# Fitting an antibody to an acidic, tyrosine-studded surface

A charged protein surface is an awkward thing to bind. Its side chains are already well served by water, so an antibody has to replace what it displaces, while also finding something nonpolar to rest against. This site, on an Lrp/AsnC family transcriptional regulator from Paracoccus, mixed carboxylates with arginines and tyrosines.

The target sequence: MRPVFVQFRCTPGKTYEVADAIYDREVVSELYSTSGEYDLLAKVYVPEDQDVGHYLSERLFDIPDISRTLTTMTFRAF

The starting antibody Fv: VH: EVQLVESGGGLVQPGGSLRLSCAASEITISDYNMRWVRQAPGKGLEWVSDIHVLGKIRYADSVKGRFSISRDNSKNTMYLQMSDLRAEDTAVYYCARALLSEPLGSDVWGQGTTVTVSS VL: DIQMTQSPASLSASVGDRVTISCQASQDIRGFLNWYQHKPGRAPKLLIFDYRTLHTGVPSRFSGSGSGTHFTLTISSLQPEDIATYYCLQTYRKPITFGGGTKVEIK

A model of the two together, with the target as the first chain:
Amino acid sequence: MRPVFVQFRCTPGKTYEVADAIYDREVVSELYSTSGEYDLLAKVYVPEDQDVGHYLSERLFDIPDISRTLTTMTFRAF
Amino acid sequence: EVQLVESGGGLVQPGGSLRLSCAASEITISDYNMRWVRQAPGKGLEWVSDIHVLGKIRYADSVKGRFSISRDNSKNTMYLQMSDLRAEDTAVYYCARALLSEPLGSDVWGQGTTVTVSS
Amino acid sequence: DIQMTQSPASLSASVGDRVTISCQASQDIRGFLNWYQHKPGRAPKLLIFDYRTLHTGVPSRFSGSGSGTHFTLTISSLQPEDIATYYCLQTYRKPITFGGGTKVEIK
């Protein structure tokens, strides 16, 4: 099972509420606040038999106050 | 391997208090949402309380105001302080990590500790 | 609160039988539904999350399906080690709530 990394841009002032809602979905193994264009970085292990985009959309992207996401696929761990 | 071990159960009179502990190994409990789930004799599973990574705490209505969840990160241990105990609080109490998908044992529960409330 | 109703409360089946357990939510839970196996003297074990996703290490004879308010757990060929009580859990709304359980026995 490979990790997928998801960055979230949040509505100003809502980052902690979004982070808490992300944790409530119980599929994020690590979550960090970040600087720059995005506010949060999540490490997500997607089940191997699932379409990554569909899985993330159903599980995470319906959370209120997410204005943008960027998903980074991984291929090999070193 | 990741393990959770509950302790602190026992026999207590109605109105009494107990503190349950949930000690973790091979994970840092402050990195995860954690929860208590109980099972009364002959009954199904019942959610009791959550403590979130960011500190948000929730309780089932049946225990709200009487139970207090906390964690001590220096001891890598979660607690459930139970006060004003009642007969209906008699149950096996499990602690669990609230995580569904992770390759290193996402479904982690303790073995349970038994609380008996009787006169 | 969202109530979860499981049926049947108990069942008996033979080794090799197809077993189906139902779970009904009082409101739309959008597939935020997990299935747990619980054997006496052991911790509950996650079988399925997101109503249909098999948890790592769970045998392929277990499957989940459903939508909205009605969900099923199926064991395609019952094995002796599958004797347990099975619970559904919704995690869509707080408080999270379990079904009443279905006890599965071998004839």

Nothing here was measured, and every structure and outcome came from computational prediction. Each variant was compared with the template, the best design up to that point. Antibody residues are labelled heavy or light and numbered sequentially along each chain; residues without a chain label belong to the target.

## 1. Heavy 53

Heavy Val53, in CDR-H2, lay against the helical residue Tyr23. Its substitution, p.Val53Pro, was predicted to be beneficial and became the template. Proline kept that contact, and heavy His52 gained packing on Asp20 and Tyr23, although heavy Lys56 lost its salt bridge to Asp20. A stiffer loop may have seated its neighbours better.

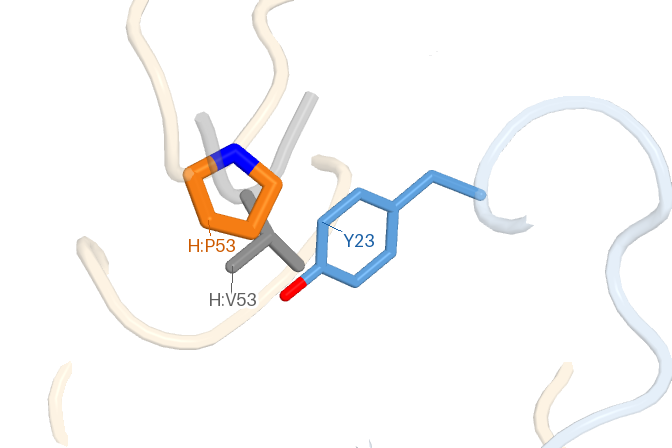
Heavy p.Val53Pro beside Tyr23, with the old side chain gray, the new one orange and target residues blue. In every panel, a dashed line is a polar contact in that particular model; some don't hold up in repeat predictions, and the text doesn't count them.

## 2. Heavy 53 and 99

Next came heavy p.Pro53Leu, at the Tyr23 contact, and heavy p.Leu99Met, where leucine grazed Glu26. The pair was predicted to be deleterious. Both new residues touched the same partners, but heavy Leu54 left Tyr16. Losing proline's constraint could explain this, though methionine may have contributed.

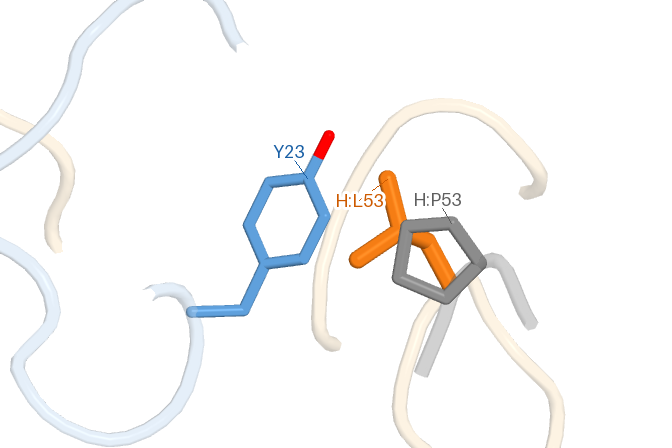
Heavy p.Pro53Leu next to Tyr23.

## 3. Heavy 52 and 58

Heavy His52 hydrogen-bonded to Asp20 and Asp24 and touched Tyr23, while heavy Arg58 formed a salt bridge with Asp24. Combining heavy p.His52Leu and p.Arg58His was predicted to be beneficial, and both were carried forward. Leucine packed on Asp20 and Tyr23; histidine only brushed Asp24. Exposed polar bonds often barely repay the cost of shedding water, so nonpolar cover may have been worth more.

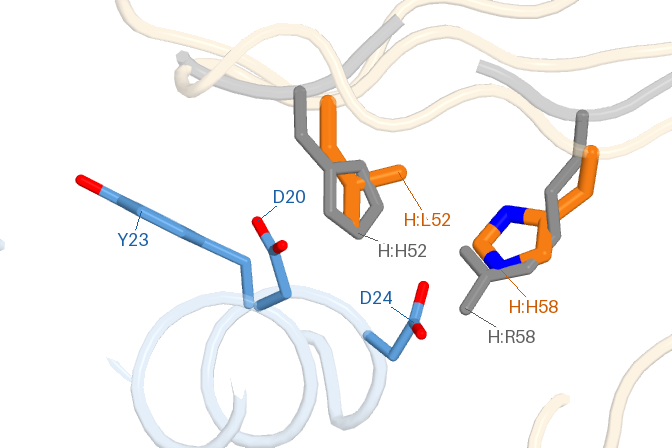
Heavy p.His52Leu and p.Arg58His with Asp20, Tyr23 and Asp24.

## 4. Heavy 35 and light 50

Heavy p.Arg35Lys and light p.Asp50Glu altered residues that formed salt bridges with Glu26 and Arg59, respectively. The prediction was strongly deleterious. The pose shifted and both bridges vanished, leaving lysine without a steady partner and glutamate just reaching Pro47. Both charges had been preserved, so side-chain length and geometry probably mattered.

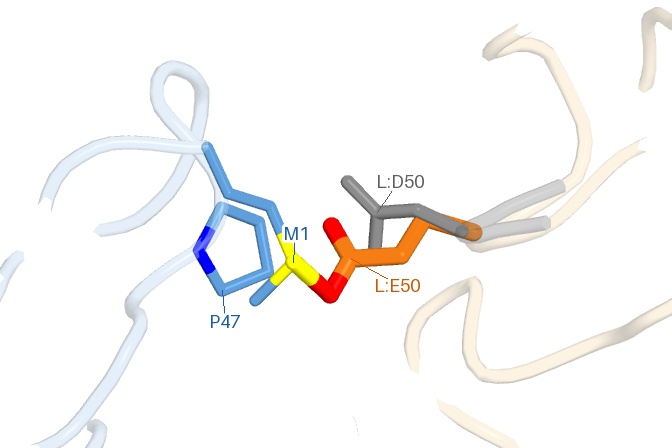
Light p.Asp50Glu near Met1 and Pro47, with the old antibody laid onto the new pose.

## 5. Heavy 52 and light 92

Heavy p.Leu52Lys replaced the packing on Asp20 and Tyr23, and light p.Tyr92Phe removed a hydroxyl bonded to Asp62. Together they were predicted to be deleterious. Lysine formed salt bridges with Asp20 and Asp24 but left Tyr23, and phenylalanine found no lasting contact. The added charge pairs apparently did not cover these losses.

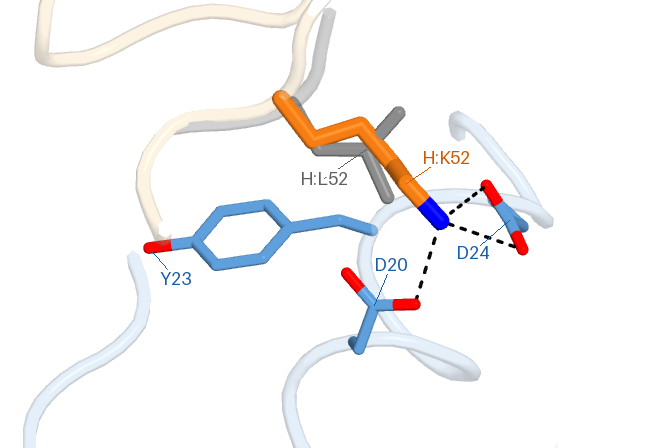
Heavy p.Leu52Lys among Asp20, Tyr23 and Asp24.

## 6. Heavy 98, 100 and 101

In CDR-H3, heavy Ala98 packed on Glu26, heavy Leu100 skimmed Glu26 and Val28, and heavy Ser101 bonded to the backbone of Val27 and Ser29. Heavy p.Ala98Ile, p.Leu100Lys and p.Ser101Asp were jointly predicted to be beneficial, giving a new template.

Isoleucine packed on Glu26, lysine formed a salt bridge with it, and aspartate rested on Ser29 and Tyr45. Heavy His58 also gained a hydrogen bond to Asp24. Enclosing Glu26 with bulk and a second positive charge plausibly helped, although acidic heavy Asp50 now sat close to it.

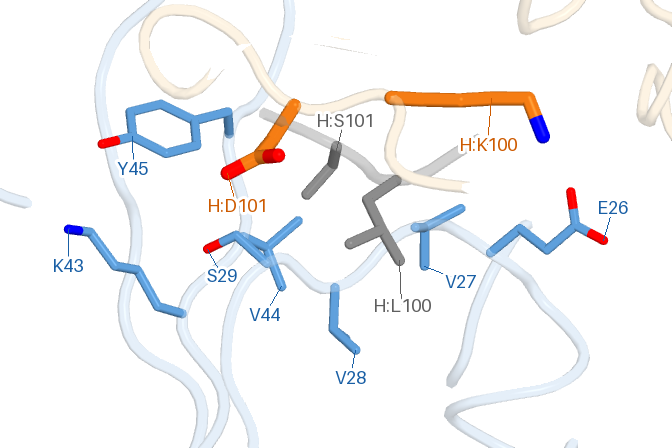
Heavy p.Ser101Asp and p.Leu100Lys near Glu26, Val27, Ser29 and Tyr45.

## 7. Heavy 35 and 54, light 52 and 53

Heavy p.Arg35Tyr removed a bridge to Glu26, and heavy p.Leu54Val shortened a residue grazing the helix from Tyr16 to Tyr23. Light p.Arg52His changed a contact with Gln50, and light p.Thr53Gln a faint touch on Met1, Pro47 and Gln50. The set was predicted to be severely deleterious, with no reliable pose. Losing the arginine beside Glu26 was a likely cause, but was not isolated.

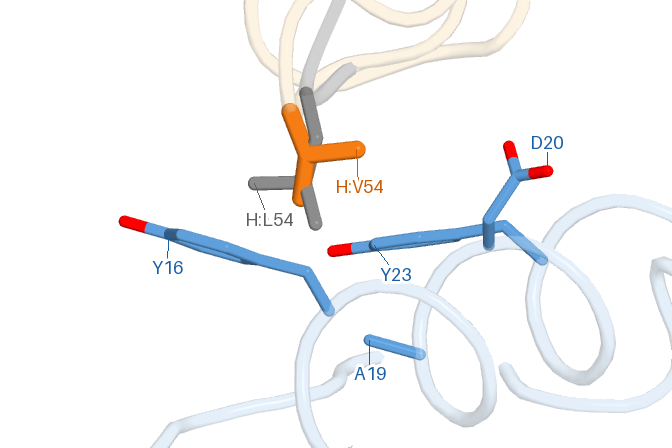
Heavy p.Leu54Val facing Tyr16, Ala19, Asp20 and Tyr23.

## 8. Heavy 53 and 54, light 31 and 93

Heavy p.Pro53His and p.Leu54Trp enlarged residues facing the Tyr23 helix. They came with light p.Gly31Asp, at a glancing contact with Arg59, and light p.Arg93Gly, which had no steady partner. A strongly deleterious effect was predicted. The antibody could not be placed with confidence, so crowding of the helix by two rings was only a guess.

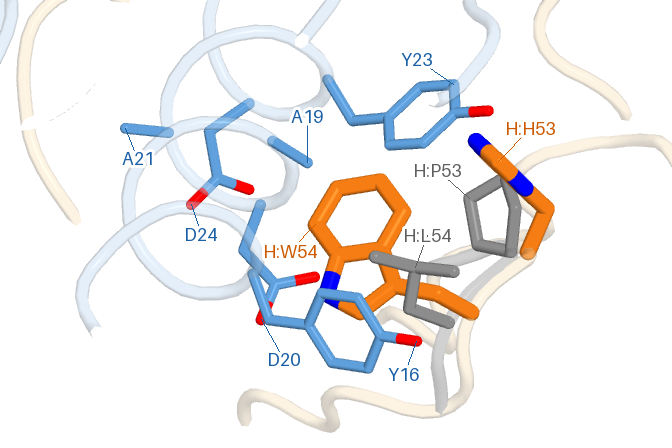
Heavy p.Leu54Trp and p.Pro53His near Tyr16, Asp20 and Tyr23, with the variant laid onto the earlier pose.

## 9. Heavy 99, 104 and 106

This variant combined heavy p.Leu99Gly, p.Leu104Tyr and p.Ser106Met. The first leucine brushed Val28 and Ser29, the second Ser29 and Glu30, and the serine had no steady contact. The net effect was predicted to be neutral, so the template stayed. Tyrosine packed widely and bonded to the backbone of Val27 and Tyr45, while glycine and methionine engaged nothing steadily. Heavy Asp101 and Pro103 both left Tyr45, perhaps cancelling the gain.

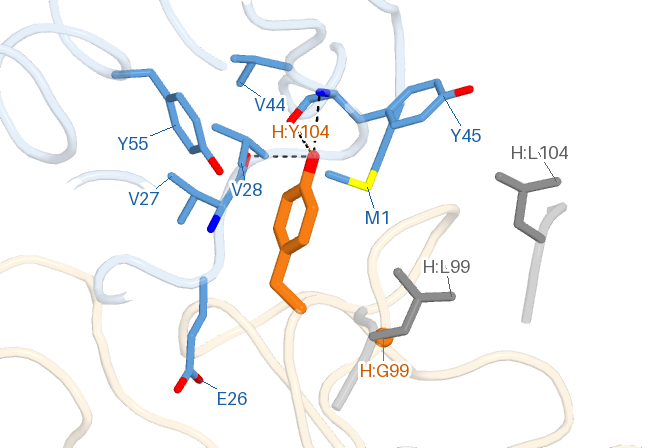
Heavy p.Leu104Tyr and p.Leu99Gly near Met1, Val27 and Tyr45, with the old antibody laid onto the new pose.

## 10. Heavy 104 and 106

Heavy p.Leu104Tyr and p.Ser106Met were then tried with heavy Leu99 intact, again replacing a marginal contact and an idle serine. This was predicted to be deleterious. Neither new residue held the target, and heavy Asp101 lost Tyr45. Glycine at heavy 99 had perhaps given the previous loop the freedom to bring tyrosine in.

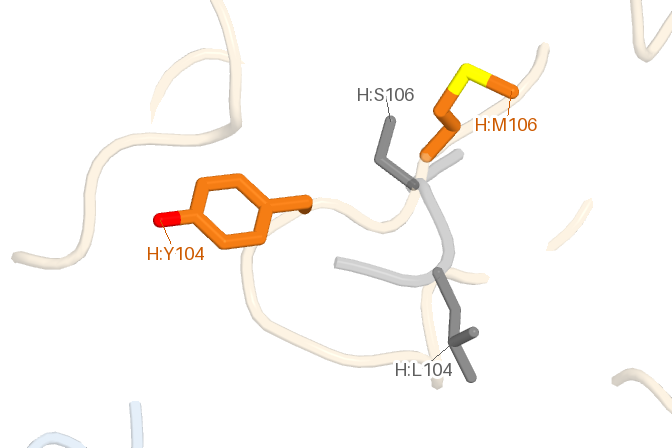
Heavy p.Leu104Tyr and p.Ser106Met, with the old antibody laid onto the new pose and no target residue near enough to draw.

## 11. Heavy 29 and 104, light 31 and 92

Here heavy p.Leu104Tyr, at the edge of Ser29 and Glu30, accompanied heavy p.Ile29Leu, which had no steady contact. Light p.Gly31Ala and p.Tyr92Leu changed faint contacts with Arg59 and Asp62. The combination was predicted to be beneficial, and all four entered the template.

Tyrosine now packed on Tyr45, while light Ala31 grazed Arg59 and light Leu92 grazed Arg25. The aromatic contact may have helped, but the same substitution had now appeared in three different outcomes, so its value seemed to depend on context.

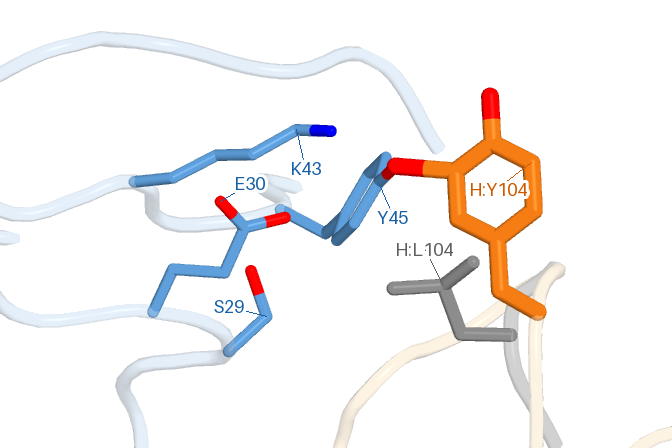
Heavy p.Leu104Tyr with Ser29, Glu30, Lys43 and Tyr45.

## 12. Heavy 35 and light 32

Heavy p.Arg35Asn removed the charge facing Glu26, and light p.Phe32His replaced a ring lying against Arg25 and Arg59. The result was predicted to be sharply deleterious, and no dependable pose emerged. Either loss could have been responsible, though every variant lacking heavy Arg35 had fared very poorly.

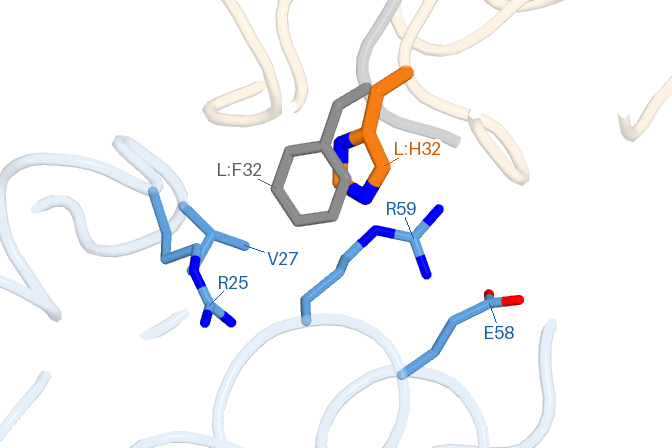
Light p.Phe32His near Arg25, Val27, Glu58 and Arg59.

## 13. Heavy 54, light 30, 49 and 51

Heavy p.Leu54Pro changed the Tyr16 contact, and light p.Arg30Val removed bonds to Asp62 and the Glu58 backbone. Light p.Phe49Tyr altered an unengaged framework residue, and light p.Tyr51Phe one just touching Arg59. The prediction came out deleterious.

Proline packed on Asp20 and Tyr23, while heavy Leu52 lost Tyr23. Valine rested on Glu58, tyrosine reached Met1, and phenylalanine still grazed Arg59. The new packing seemingly could not replace the lost contacts.

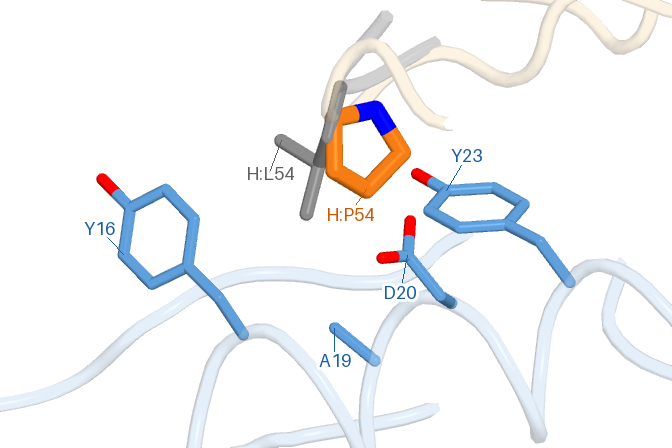
Heavy p.Leu54Pro alongside Tyr16, Ala19, Asp20 and Tyr23.

## 14. Heavy 33 and 102

Heavy Asn33 hydrogen-bonded to the Tyr23 backbone, and heavy Glu102 touched Met1. Heavy p.Asn33Trp with p.Glu102Ile was predicted to be highly deleterious. Isoleucine kept Met1, and tryptophan spread over Tyr23, Asp24 and Glu26 without the backbone bond. Its bulk may have displaced CDR-H2, since heavy Leu52 lost Asp20 and heavy Leu54 lost Tyr16.

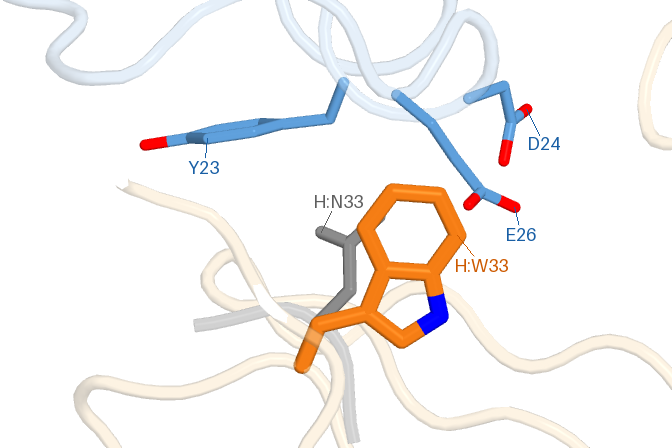
Heavy p.Asn33Trp with Tyr23, Asp24 and Glu26.

## 15. Heavy 52, light 30 and 32

Heavy p.Leu52His restored the original residue over Asp20 and Tyr23. Light p.Arg30Lys changed the partner of Glu58 and Asp62, and light p.Phe32Glu the ring against Arg25 and Arg59. These were predicted to be strongly deleterious.

Histidine bonded to Asp20 and Asp24, lysine kept only the Asp62 bridge, and glutamate paired with Arg59. Heavy Lys100, however, lost its bridge to Glu26. Once more, new polar bonds appeared to be poor compensation for what was given up.

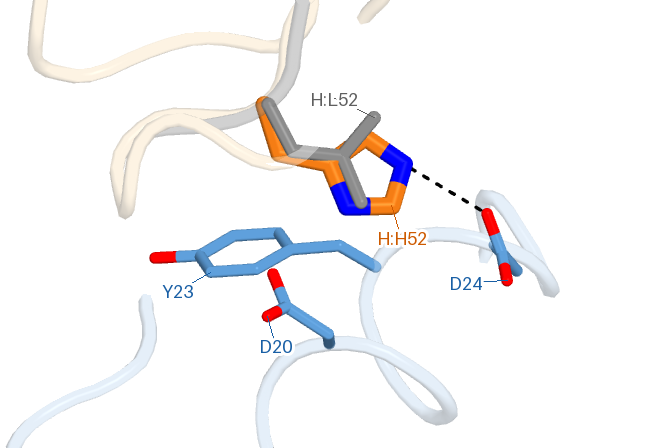
Heavy p.Leu52His beside Asp20, Tyr23 and Asp24.

## 16. Heavy 52 and 100, light 51

Heavy p.Leu52Asn made the Asp20 and Tyr23 contact polar, heavy p.Lys100Leu removed a bridge to Glu26, and light p.Tyr51Ala trimmed a ring near Arg59. A large deleterious effect was predicted. Asparagine bonded to Asp20 and kept Tyr23, but leucine hardly reached Glu26 and alanine had no steady contact. Heavy His58 also released Asp24, so the cost was probably spread over several sites.

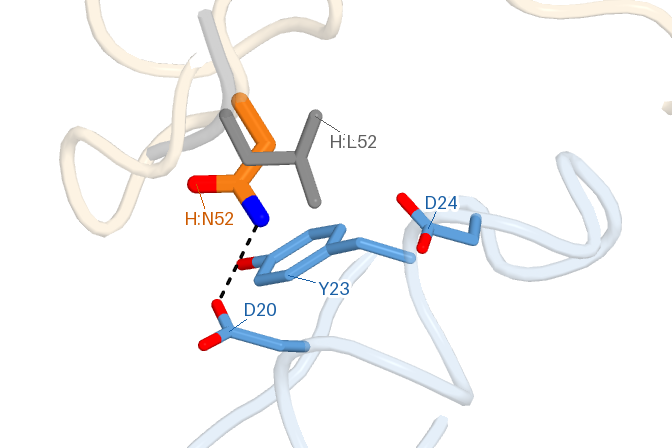
Heavy p.Leu52Asn near Asp20, Tyr23 and Asp24.

## 17. Light 31

Light p.Ala31Ser added a hydroxyl to a residue grazing Arg59. It was predicted to be neutral and was not kept. Serine hydrogen-bonded to Arg59, but heavy Lys100 lost its Glu26 bridge, a distant change that the local contacts did not explain.

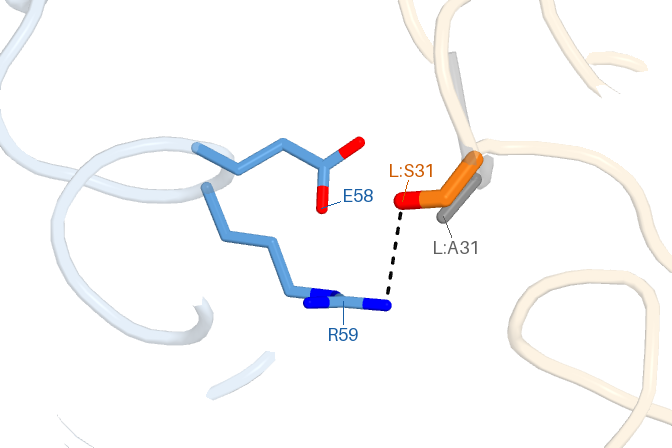
Light p.Ala31Ser next to Glu58 and Arg59.

## What the predictions favored

Variant 11 was the best overall, with a confidently modelled interface and a large predicted improvement over the start.

Its sequence: VH: EVQLVESGGGLVQPGGSLRLSCAASEITLSDYNMRWVRQAPGKGLEWVSDILPLGKIHYADSVKGRFSISRDNSKNTMYLQMSDLRAEDTAVYYCARILKDEPYGSDVWGQGTTVTVSS VL: DIQMTQSPASLSASVGDRVTISCQASQDIRAFLNWYQHKPGRAPKLLIFDYRTLHTGVPSRFSGSGSGTHFTLTISSLQPEDIATYYCLQTLRKPITFGGGTKVEIK

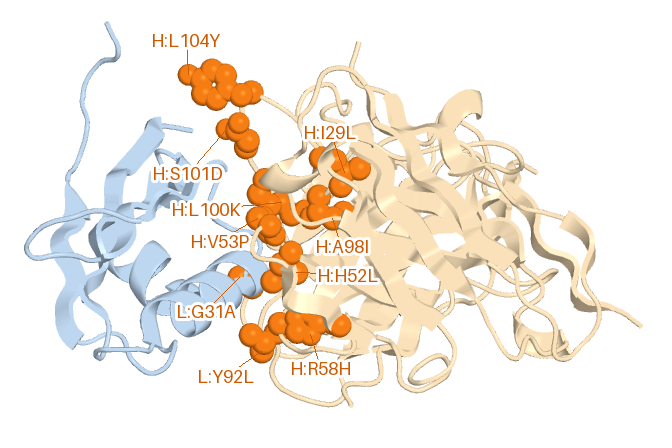
The final complex, with the target pale blue, the antibody pale orange and side chains that differ from the start as orange spheres.

Most substitutions came in groups, so the preferences for individual positions were inferences. Around Glu26, the predictions favored arginine at heavy 35, lysine at heavy 100 and isoleucine at heavy 98. Along the helix bearing Tyr16 and Tyr23, they favored modest nonpolar residues: heavy Leu52, Pro53 and Leu54. Heavy Asn33 held the Tyr23 backbone, heavy His58 and light Lys94 met Asp24, and heavy Pro103 and Tyr104 covered Tyr45.

On the light chain, the preferred arrangement put the Phe32 ring against Arg25 and Arg59, Asp50 opposite Arg59, and Arg30 opposite Asp62.

The predictions disfavored variants with large rings at heavy 33, 53 or 54, polar replacements for heavy Leu52 or light Phe32, or any tested exchange of heavy Arg35, even for lysine. Despite its many charges, this surface was predicted to prefer a few well-placed salt bridges surrounded by close packing.